# Substitutions in a minibinder against UPF0102 protein DHU65_04185

The binder covers a mixed surface on UPF0102 protein DHU65_04185 from Bacillota: aromatic side chains on strands, a helix bearing lysines and hydrophobic residues, and an acidic loop leading to the end of the chain. All structures and binding outcomes described here come from computation, and none has been measured.

Target sequence: MNGKEADVQKKITGRAGEKAVADYIKSRKMNVLEKNYVTPFGEIDIIAEDDDYIVFIEVKTRSGDRYGAPSEAVDKTKRKHIVDSAKYYLKVTNSTESFTRFDVAEVFSDNGSYAVNYIEDAFYL

Starting binder, 69 residues: SEASREAVRLAREEVAQARANGEKNDNFRLGHLAGRLVRKMKRNPAFAGLTDDEIVAMAKRIVRDELAQ

Modelled complex:
């Protein structure tokens, strides 16, 4: 697969994966607050509200992996960028004392459909 | 009480882990750690006799006290 075909496939999978996660989040009775939220420190894929929690969600595409395979931890540098971006969001929205949670939504492609493995409290900070 | 001692123990674990990670934003730390403690307390039988509001108030108080140590 040449570089252009790989890029197009990655983008198509990413968009479908994000929709699958958004649908999953709504089914969990969570409210999506932001998608692809850009800050000086990086981007947060999804910000949502779950009861009293502001939830920062990283979406990971698991192409080639089957559902249920062990997940990889978010590396330390990526976690720092997510946390700094979360602090930025909380400051801008005057929510600095809110309960927060950092989750990971793993997206698996299976015969043209998508499955979500949702991991609450995926990393501690 | 037994519930209070268990809540202090859980809070100390959360605060110790946060300090090992070098986190310094006290408002963010309080909200994050209290939120983690609330979720653990709701799943722990030691707190089955408390309402959600009592659990939230206890978690915030204890985490705040531990962060001040």
């Amino acid at each position: 697969m040449n570089g252009k075909e790989a890029d197009v496939q990655k983008k198509i999978t990413g968009r479908a994966g994000e929709k699958a996660v958004a649908d999953y989040i709504k089914s969990r009775k969570m409210n999506v607050l932001e998608k692809n939220y850009v800050t000086p420190f990086g981007e947060i894929d999804i910000i949502a509200e779950d009861d009293d929690y502001i939830v920062f969600i990283e979406v990971k595409t698991r192409s080639g992996d089957r559902y249920g395979a062990p997940s990889e931890a978010v590396d330390k540098t990526k976690r720092k960028h997510i946390v700094d971006s979360a602090k930025y969001y909380l400051k801008v929205t005057n929510s600095t004392e809110s309960f927060t949670r950092f989750d990971v939504a793993e997206v698996f492609s299976d015969n043209g459909s998508y499955a979500v493995n949702y991991i609450e409290d995926a990393f501690y900070l | 009480s037994e519930a209070s001692r268990e809540a202090v123990r859980l809070a100390r674990e959360e605060v110790a882990q946060a300090r090992a990670n070098g986190e310094k934003n006290d408002n963010f730390r309080l909200g994050h750690l209290a939120g983690r403690l609330v979720r653990k307390m709701k799943r722990n039988p030691a707190f089955a006799g408390l309402t959600d509001d009592e659990i939230v108030a206890m978690a915030k108080r204890i985490v705040r006290d531990e962060l001040a140590q």

The binder's second helix supplies most of the starting interface, with additions from the first and third. Each trial alters the working design, the best binder so far, and is judged against it. Substitutions always refer to the binder.

## Trial 1: L33I and R39W

Together, L33I and R39W in helix 2 are predicted to weaken binding, and neither is kept. Beforehand, binder Leu33 has no consistent contact, while Arg39 lies against target Tyr53 and Arg101 and forms salt bridges with Glu120 and Asp121. The variant cannot be placed reliably, so its contacts are unknown. Losing the positive charge is a plausible cause, but this trial does not separate the substitutions.

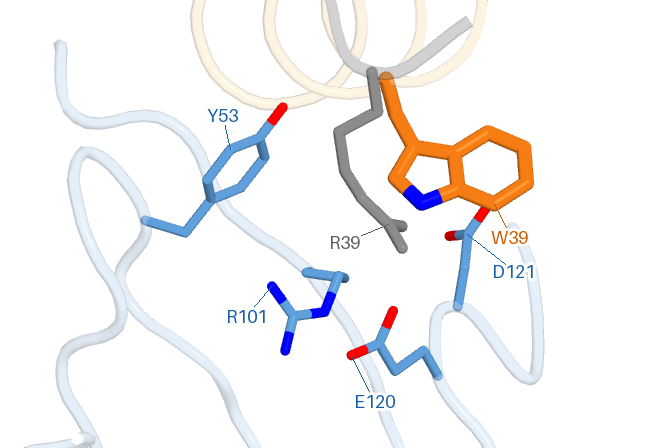
R39W near target Tyr53, Arg101, Glu120 and Asp121, with the old side chain in gray, the new one in orange and target residues in blue. In every panel, a dashed line is a polar contact in that particular model; the discussion ignores those that don't recur across predictions.

## Trial 2: E14R and N27V

E14R in helix 1 and N27V in helix 2 leave predicted binding about the same, so the working design stands. Binder Glu14 only grazes target Tyr124, whereas Arg14 rests against it and hydrogen bonds to the backbone of target Leu125. Binder Val27 keeps the asparagine's contact with target Thr96 and adds Glu97. Elsewhere, binder Asp26 gains a salt bridge to target Lys87. The added contacts bring no evident net benefit.

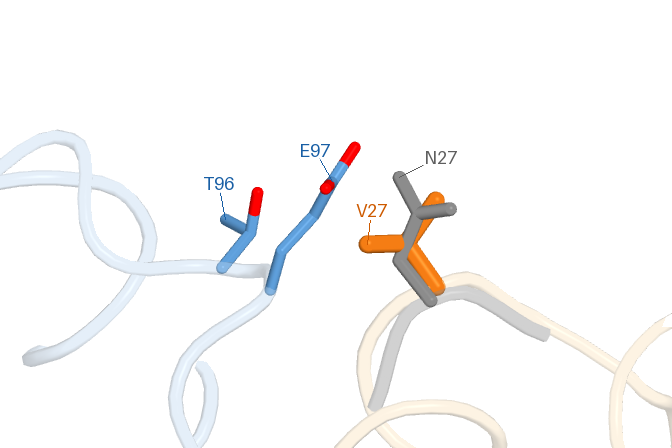
N27V beside target Thr96 and Glu97.

## Trial 3: N25D

N25D, in the loop before helix 2, is predicted to strengthen binding and enters the working design. Binder Asn25 has no lasting contact with the target, but Asp25 settles against target Lys87. The side chains are nearly the same size, so the likely advantage is a negative charge near the lysine, although no salt bridge is modelled between them.

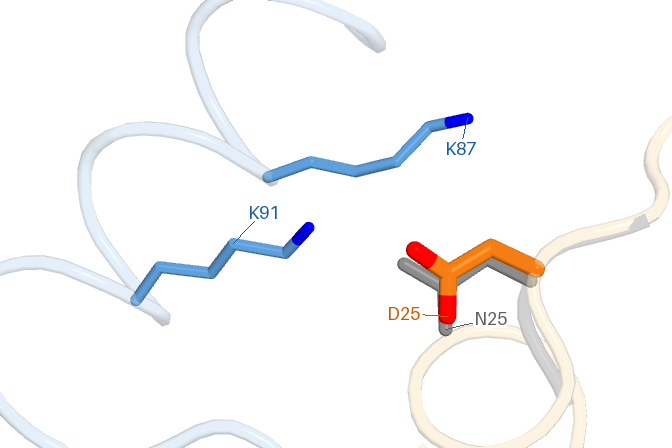
N25D with target Lys87 and Lys91.

## Trial 4: D25E and F28Q

Combining D25E in the loop with F28Q in helix 2 is predicted to weaken binding greatly, and both are discarded. In the working design, binder Asp25 touches target Lys87, and binder Phe28 nestles among target Val83, Lys87, Leu90, Phe102 and Leu125. No trustworthy arrangement emerges for the variant. Polar glutamine probably suits this largely hydrophobic pocket poorly, though the longer acid at position 25 may share the blame.

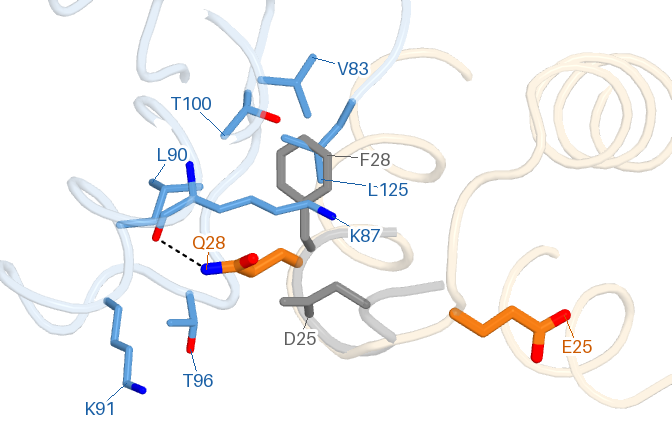
F28Q and D25E with target Val83, Lys87, Leu90, Lys91, Thr96, Thr100 and Leu125.

## Trial 5: H32W

The helix 2 substitution H32W is predicted to weaken binding and is not retained. Binder His32 hydrogen bonds to both the backbone and side chain of target Thr100 while leaning on Phe102 and Leu125. Tryptophan preserves that packing and reaches target Tyr124, but loses the hydrogen bonds. Binder Glu23 also parts from target Leu125. A larger ring apparently cannot make up for histidine's polar fit.

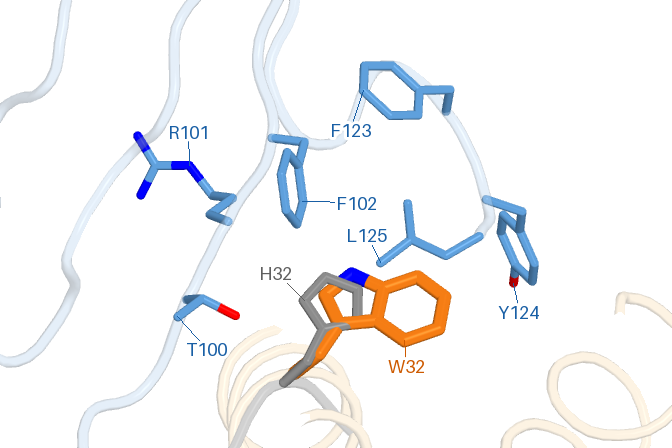
H32W among target Thr100, Phe102, Tyr124 and Leu125.

## Trial 6: E23A

E23A, in the loop before helix 2, is predicted to weaken binding, so Glu23 stays. The glutamate forms a salt bridge with target Lys87 and touches Leu125, and alanine retains only the latter contact. Hydrogen bonds from binder Asn21 to the target's Leu125 backbone and from binder Arg36 to target Tyr124 also disappear. The missing charge pair is the most direct explanation, though these other losses may contribute.

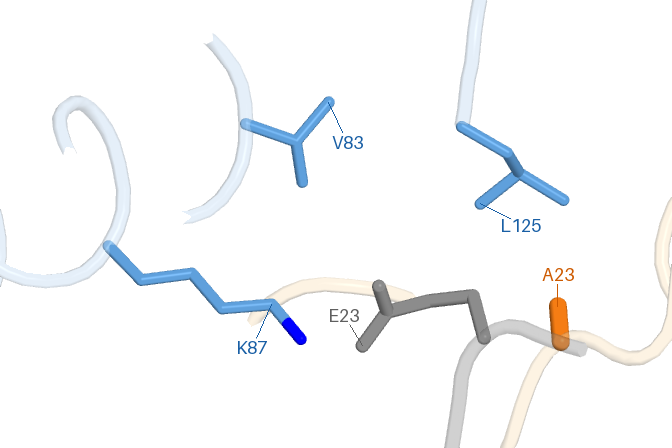
E23A near target Val83, Lys87 and Leu125.

## Trial 7: A34P

With A34P in helix 2, binding is predicted to weaken, and alanine is retained. Either residue merely brushes target Phe99, but binder Asn27 loses contact with target Thr96, and binder Phe28 with target Val83. Proline lacks the backbone amide hydrogen that supports a helix, so it may distort this one and shift the residues ahead of it.

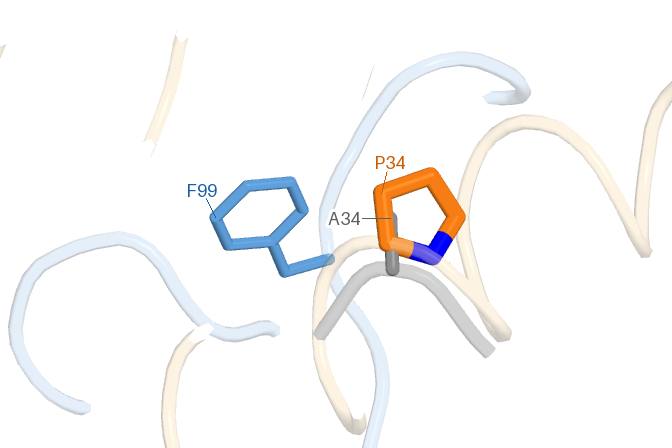
A34P beside target Phe99.

## Trial 8: E23Y

The loop substitution E23Y is predicted to weaken binding and is set aside. Tyrosine lies against target Lys87 and Leu125 but cannot reproduce glutamate's salt bridge. Binder Asp25 also loses touch with that lysine, and binder Arg36 loses its hydrogen bond to target Tyr124. With both a small and a large neutral residue falling short, charge appears to matter more than bulk here.

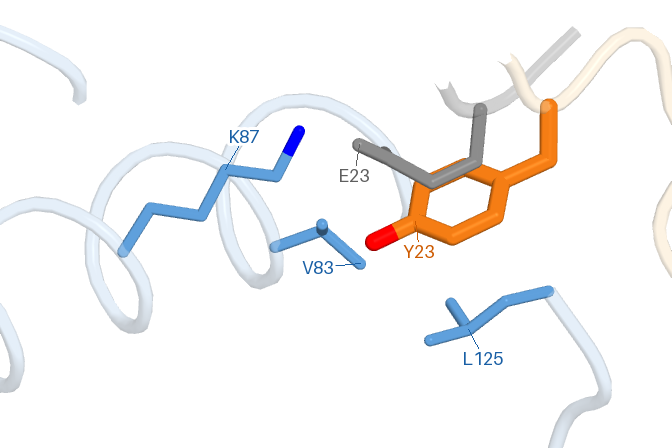
E23Y with target Val83, Lys87 and Leu125.

## Trial 9: D25Y

D25Y, in the same loop, is predicted to weaken binding sharply, and Asp25 remains. Where aspartate meets target Lys87, tyrosine finds no stable partner. Binder Asn27 comes away from target Thr96, although binder Asp26 picks up a salt bridge to target Lys87. The direction fits a preference for a small acid at position 25, but the contacts do not fully explain the size of the loss.

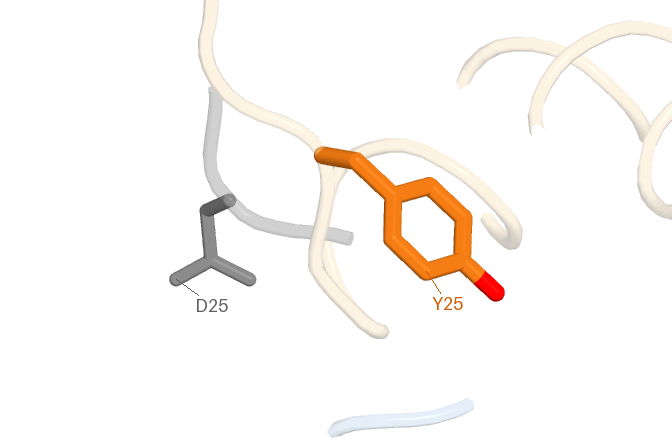
D25Y with the old binder laid onto the new pose and no target residue close enough to be drawn.

## Trial 10: H32F

H32F in helix 2 is predicted to weaken binding, leaving the working design unchanged. Like tryptophan, phenylalanine contacts target Phe102, Tyr124 and Leu125 without histidine's hydrogen bonds to Thr100. Target Tyr124 gains hydrogen bonds with binder Glu14 and loses its bond with binder Arg36. Both aromatic replacements suggest that position 32 needs a ring able to bond with target Thr100.

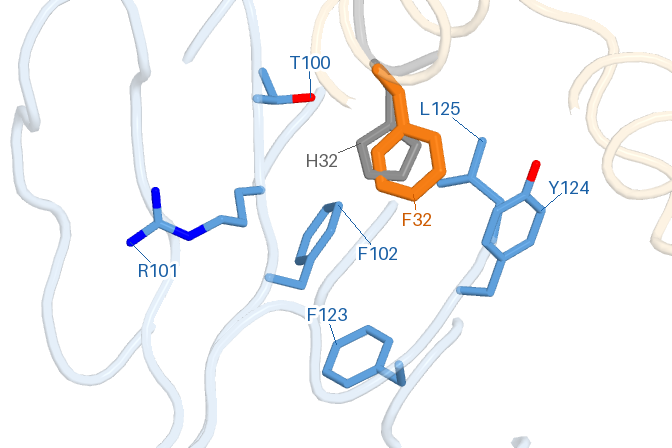
H32F among target Thr100, Phe102, Tyr124 and Leu125.

## Trial 11: R39V

R39V in helix 2 is predicted to weaken binding severely and is dropped. The modelled complex is too uncertain to assign new contacts. Valine has neither the length nor the charge to replace arginine's salt bridges with target Glu120 and Asp121. This lone substitution suggests that those bridges, along with packing against target Tyr53, outweigh any repulsion from nearby target Arg101.

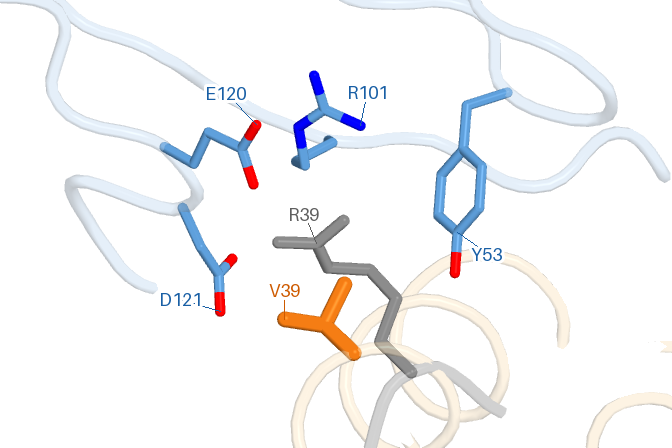
R39V near target Tyr53, Arg101, Glu120 and Asp121.

## Trial 12: Q17R

Q17R in helix 1 is predicted to strengthen binding greatly and joins N25D in the working design. Binder Gln17 rests on target Tyr124. Arginine keeps that contact, extends to target Leu125 and hydrogen bonds to its backbone.

The surroundings adjust too. Binder His32 gains contact with target Tyr124 and a hydrogen bond to the Leu125 backbone, and binder Leu33 reaches the same leucine. Binder Asn21 lets go of it, and binder Arg36 loses its hydrogen bond to target Tyr124. Arginine's reach and hydrogen bond donors probably help secure the end of the target chain.

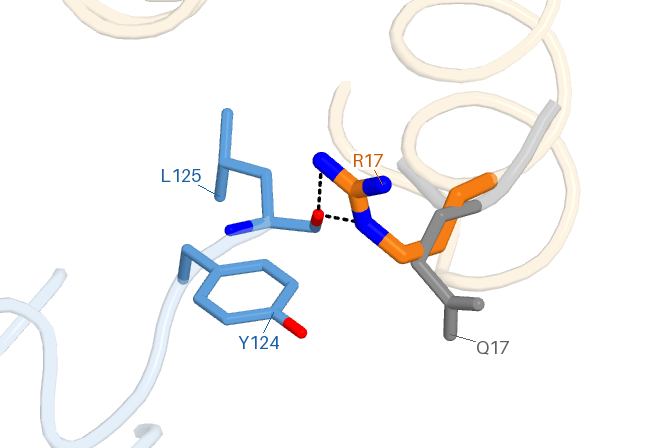
Q17R beside target Tyr124 and Leu125.

## Trial 13: G31M

Predicted binding is essentially unchanged by G31M in helix 2, so the working design keeps glycine. Binder Gly31 skims the target from Glu97 to Thr100, while methionine lies against Glu97, Ser98 and Phe99. Binder Asn27 gains hydrogen bonds to target Thr96 and Glu97, and binder Asp26 pairs with target Lys87. However, binder Glu23 and Asp25 lose packing against that lysine, as does binder Arg17 against target Leu125. The gains and losses may cancel.

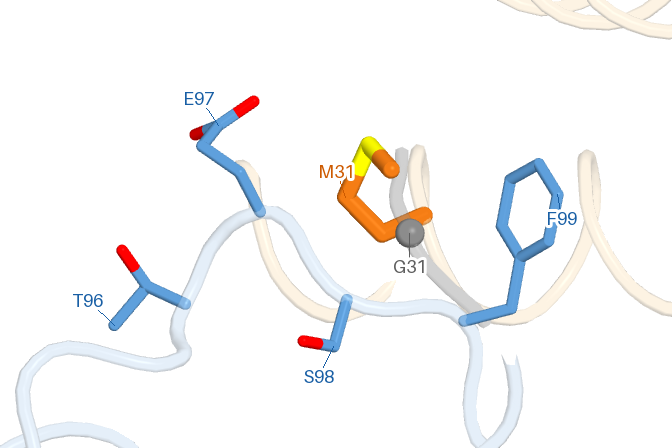
G31M alongside target Thr96, Glu97, Ser98 and Phe99.

## Trial 14: R36K

R36K in helix 2 is predicted to weaken binding by a wide margin and is rejected. Binder Arg36 forms a salt bridge with target Asp121 and lies against Tyr124, whereas lysine scarcely reaches Asp121. Binder Arg17 also loses its hold on target Leu125. Positive charge alone seems insufficient, perhaps because arginine's longer side chain and flat guanidinium group engage the acid and the ring together.

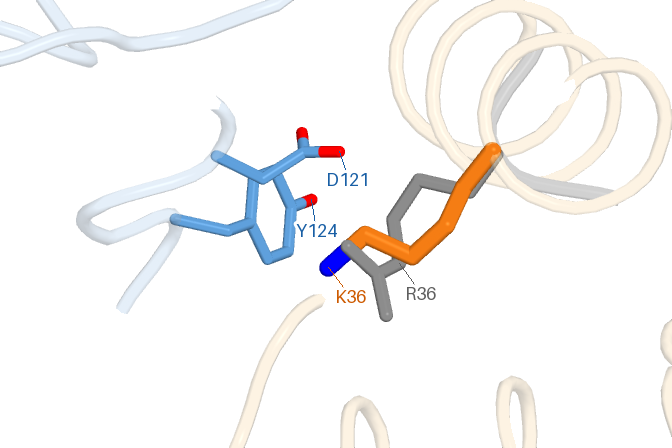
R36K with target Asp121 and Tyr124.

## Trial 15: D26E and G31M

D26E and G31M, both in helix 2, are together predicted to strengthen binding, and both are carried forward. Neither aspartate nor glutamate at binder position 26 makes a persistent target contact. Met31 replaces glycine's glancing contacts with packing against target Glu97 and Phe99. Binder Asn27 trades packing for a hydrogen bond to the backbone of target Thr96, binder Phe28 reaches target Thr100, and target Leu125 gains binder Asn21 as a neighbor while losing Leu33.

Since G31M alone makes no clear difference, Glu26 appears to help when Met31 is present, perhaps because glutamate favors helices more than aspartate does. Whether D26E would help alone is untested.

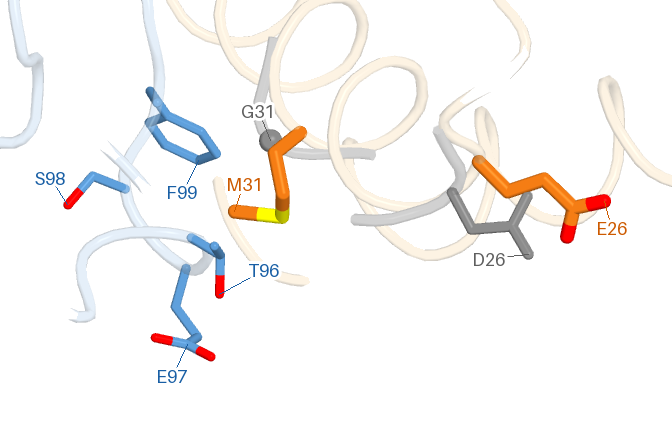
G31M and D26E with target Thr96, Glu97, Ser98 and Phe99.

## Trial 16: R36V

R36V in helix 2 is predicted to weaken binding, so Arg36 stays. Valine still touches target Tyr124 but gives up the salt bridge to Asp121, and binder Arg17 loses its hydrogen bond to target Leu125. A new salt bridge from binder Arg43 to target Glu120 and a hydrogen bond from binder Asn21 to the target's Leu125 backbone may soften the loss. As with lysine, losing the pairing with target Asp121 is a likely cost.

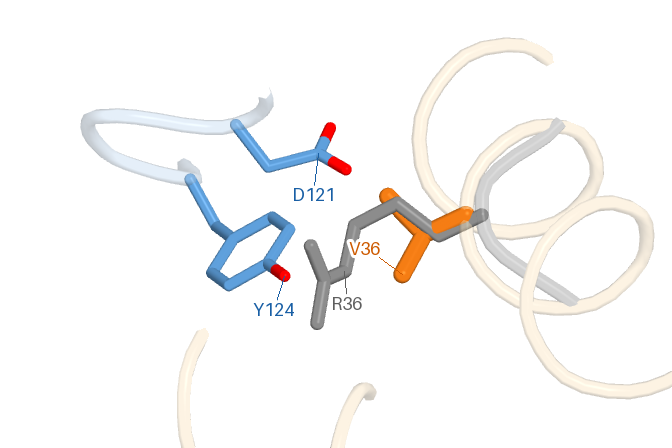
R36V beside target Asp121 and Tyr124.

## The resulting design

The best design overall comes from trial 15 and carries Q17R, N25D, D26E and G31M. It is predicted to bind far more strongly than the starting binder, and its interface is modelled with confidence.

Final sequence: SEASREAVRLAREEVARARANGEKDENFRLMHLAGRLVRKMKRNPAFAGLTDDEIVAMAKRIVRDELAQ

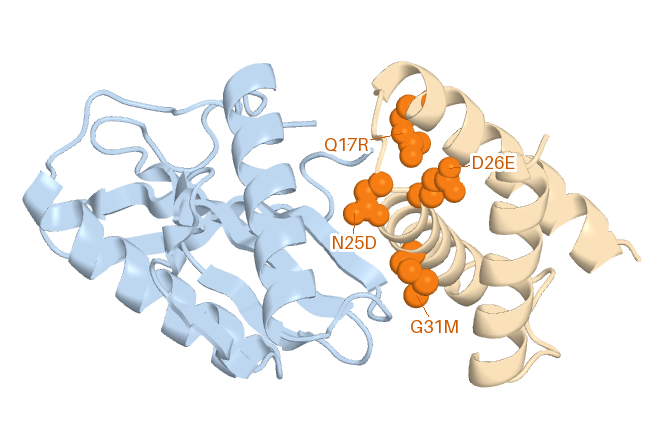
The whole final complex, with the target in pale blue, the binder in pale orange and side chains that differ from the start as orange spheres.

## What this target wants from a binder

The predictions favor a helix with a snug center and complementary charges on either side. At the center, binder His32 combines packing with hydrogen bonds to target Thr100. Binder Phe28 fills the hydrophobic pocket around target Val83, Leu90 and Phe102, though its contribution is never tested alone.

On one side, the predictions favor arginine at binder positions 36 and 39, facing the target's acidic Glu120 and Asp121, and at position 17, reaching target Tyr124 and Leu125. On the other, they favor the binder's acidic Glu23 and Asp25 near target Lys87. Binder Glu26 and Met31 are supported as a pair.

The same predictions argue against neutral replacements at binder positions 23, 25, 36 and 39, lysine at 36, larger aromatics at 32 and proline within the interface helix. Extra contact alone is an unreliable guide, especially when it costs a salt bridge or a well-placed hydrogen bond.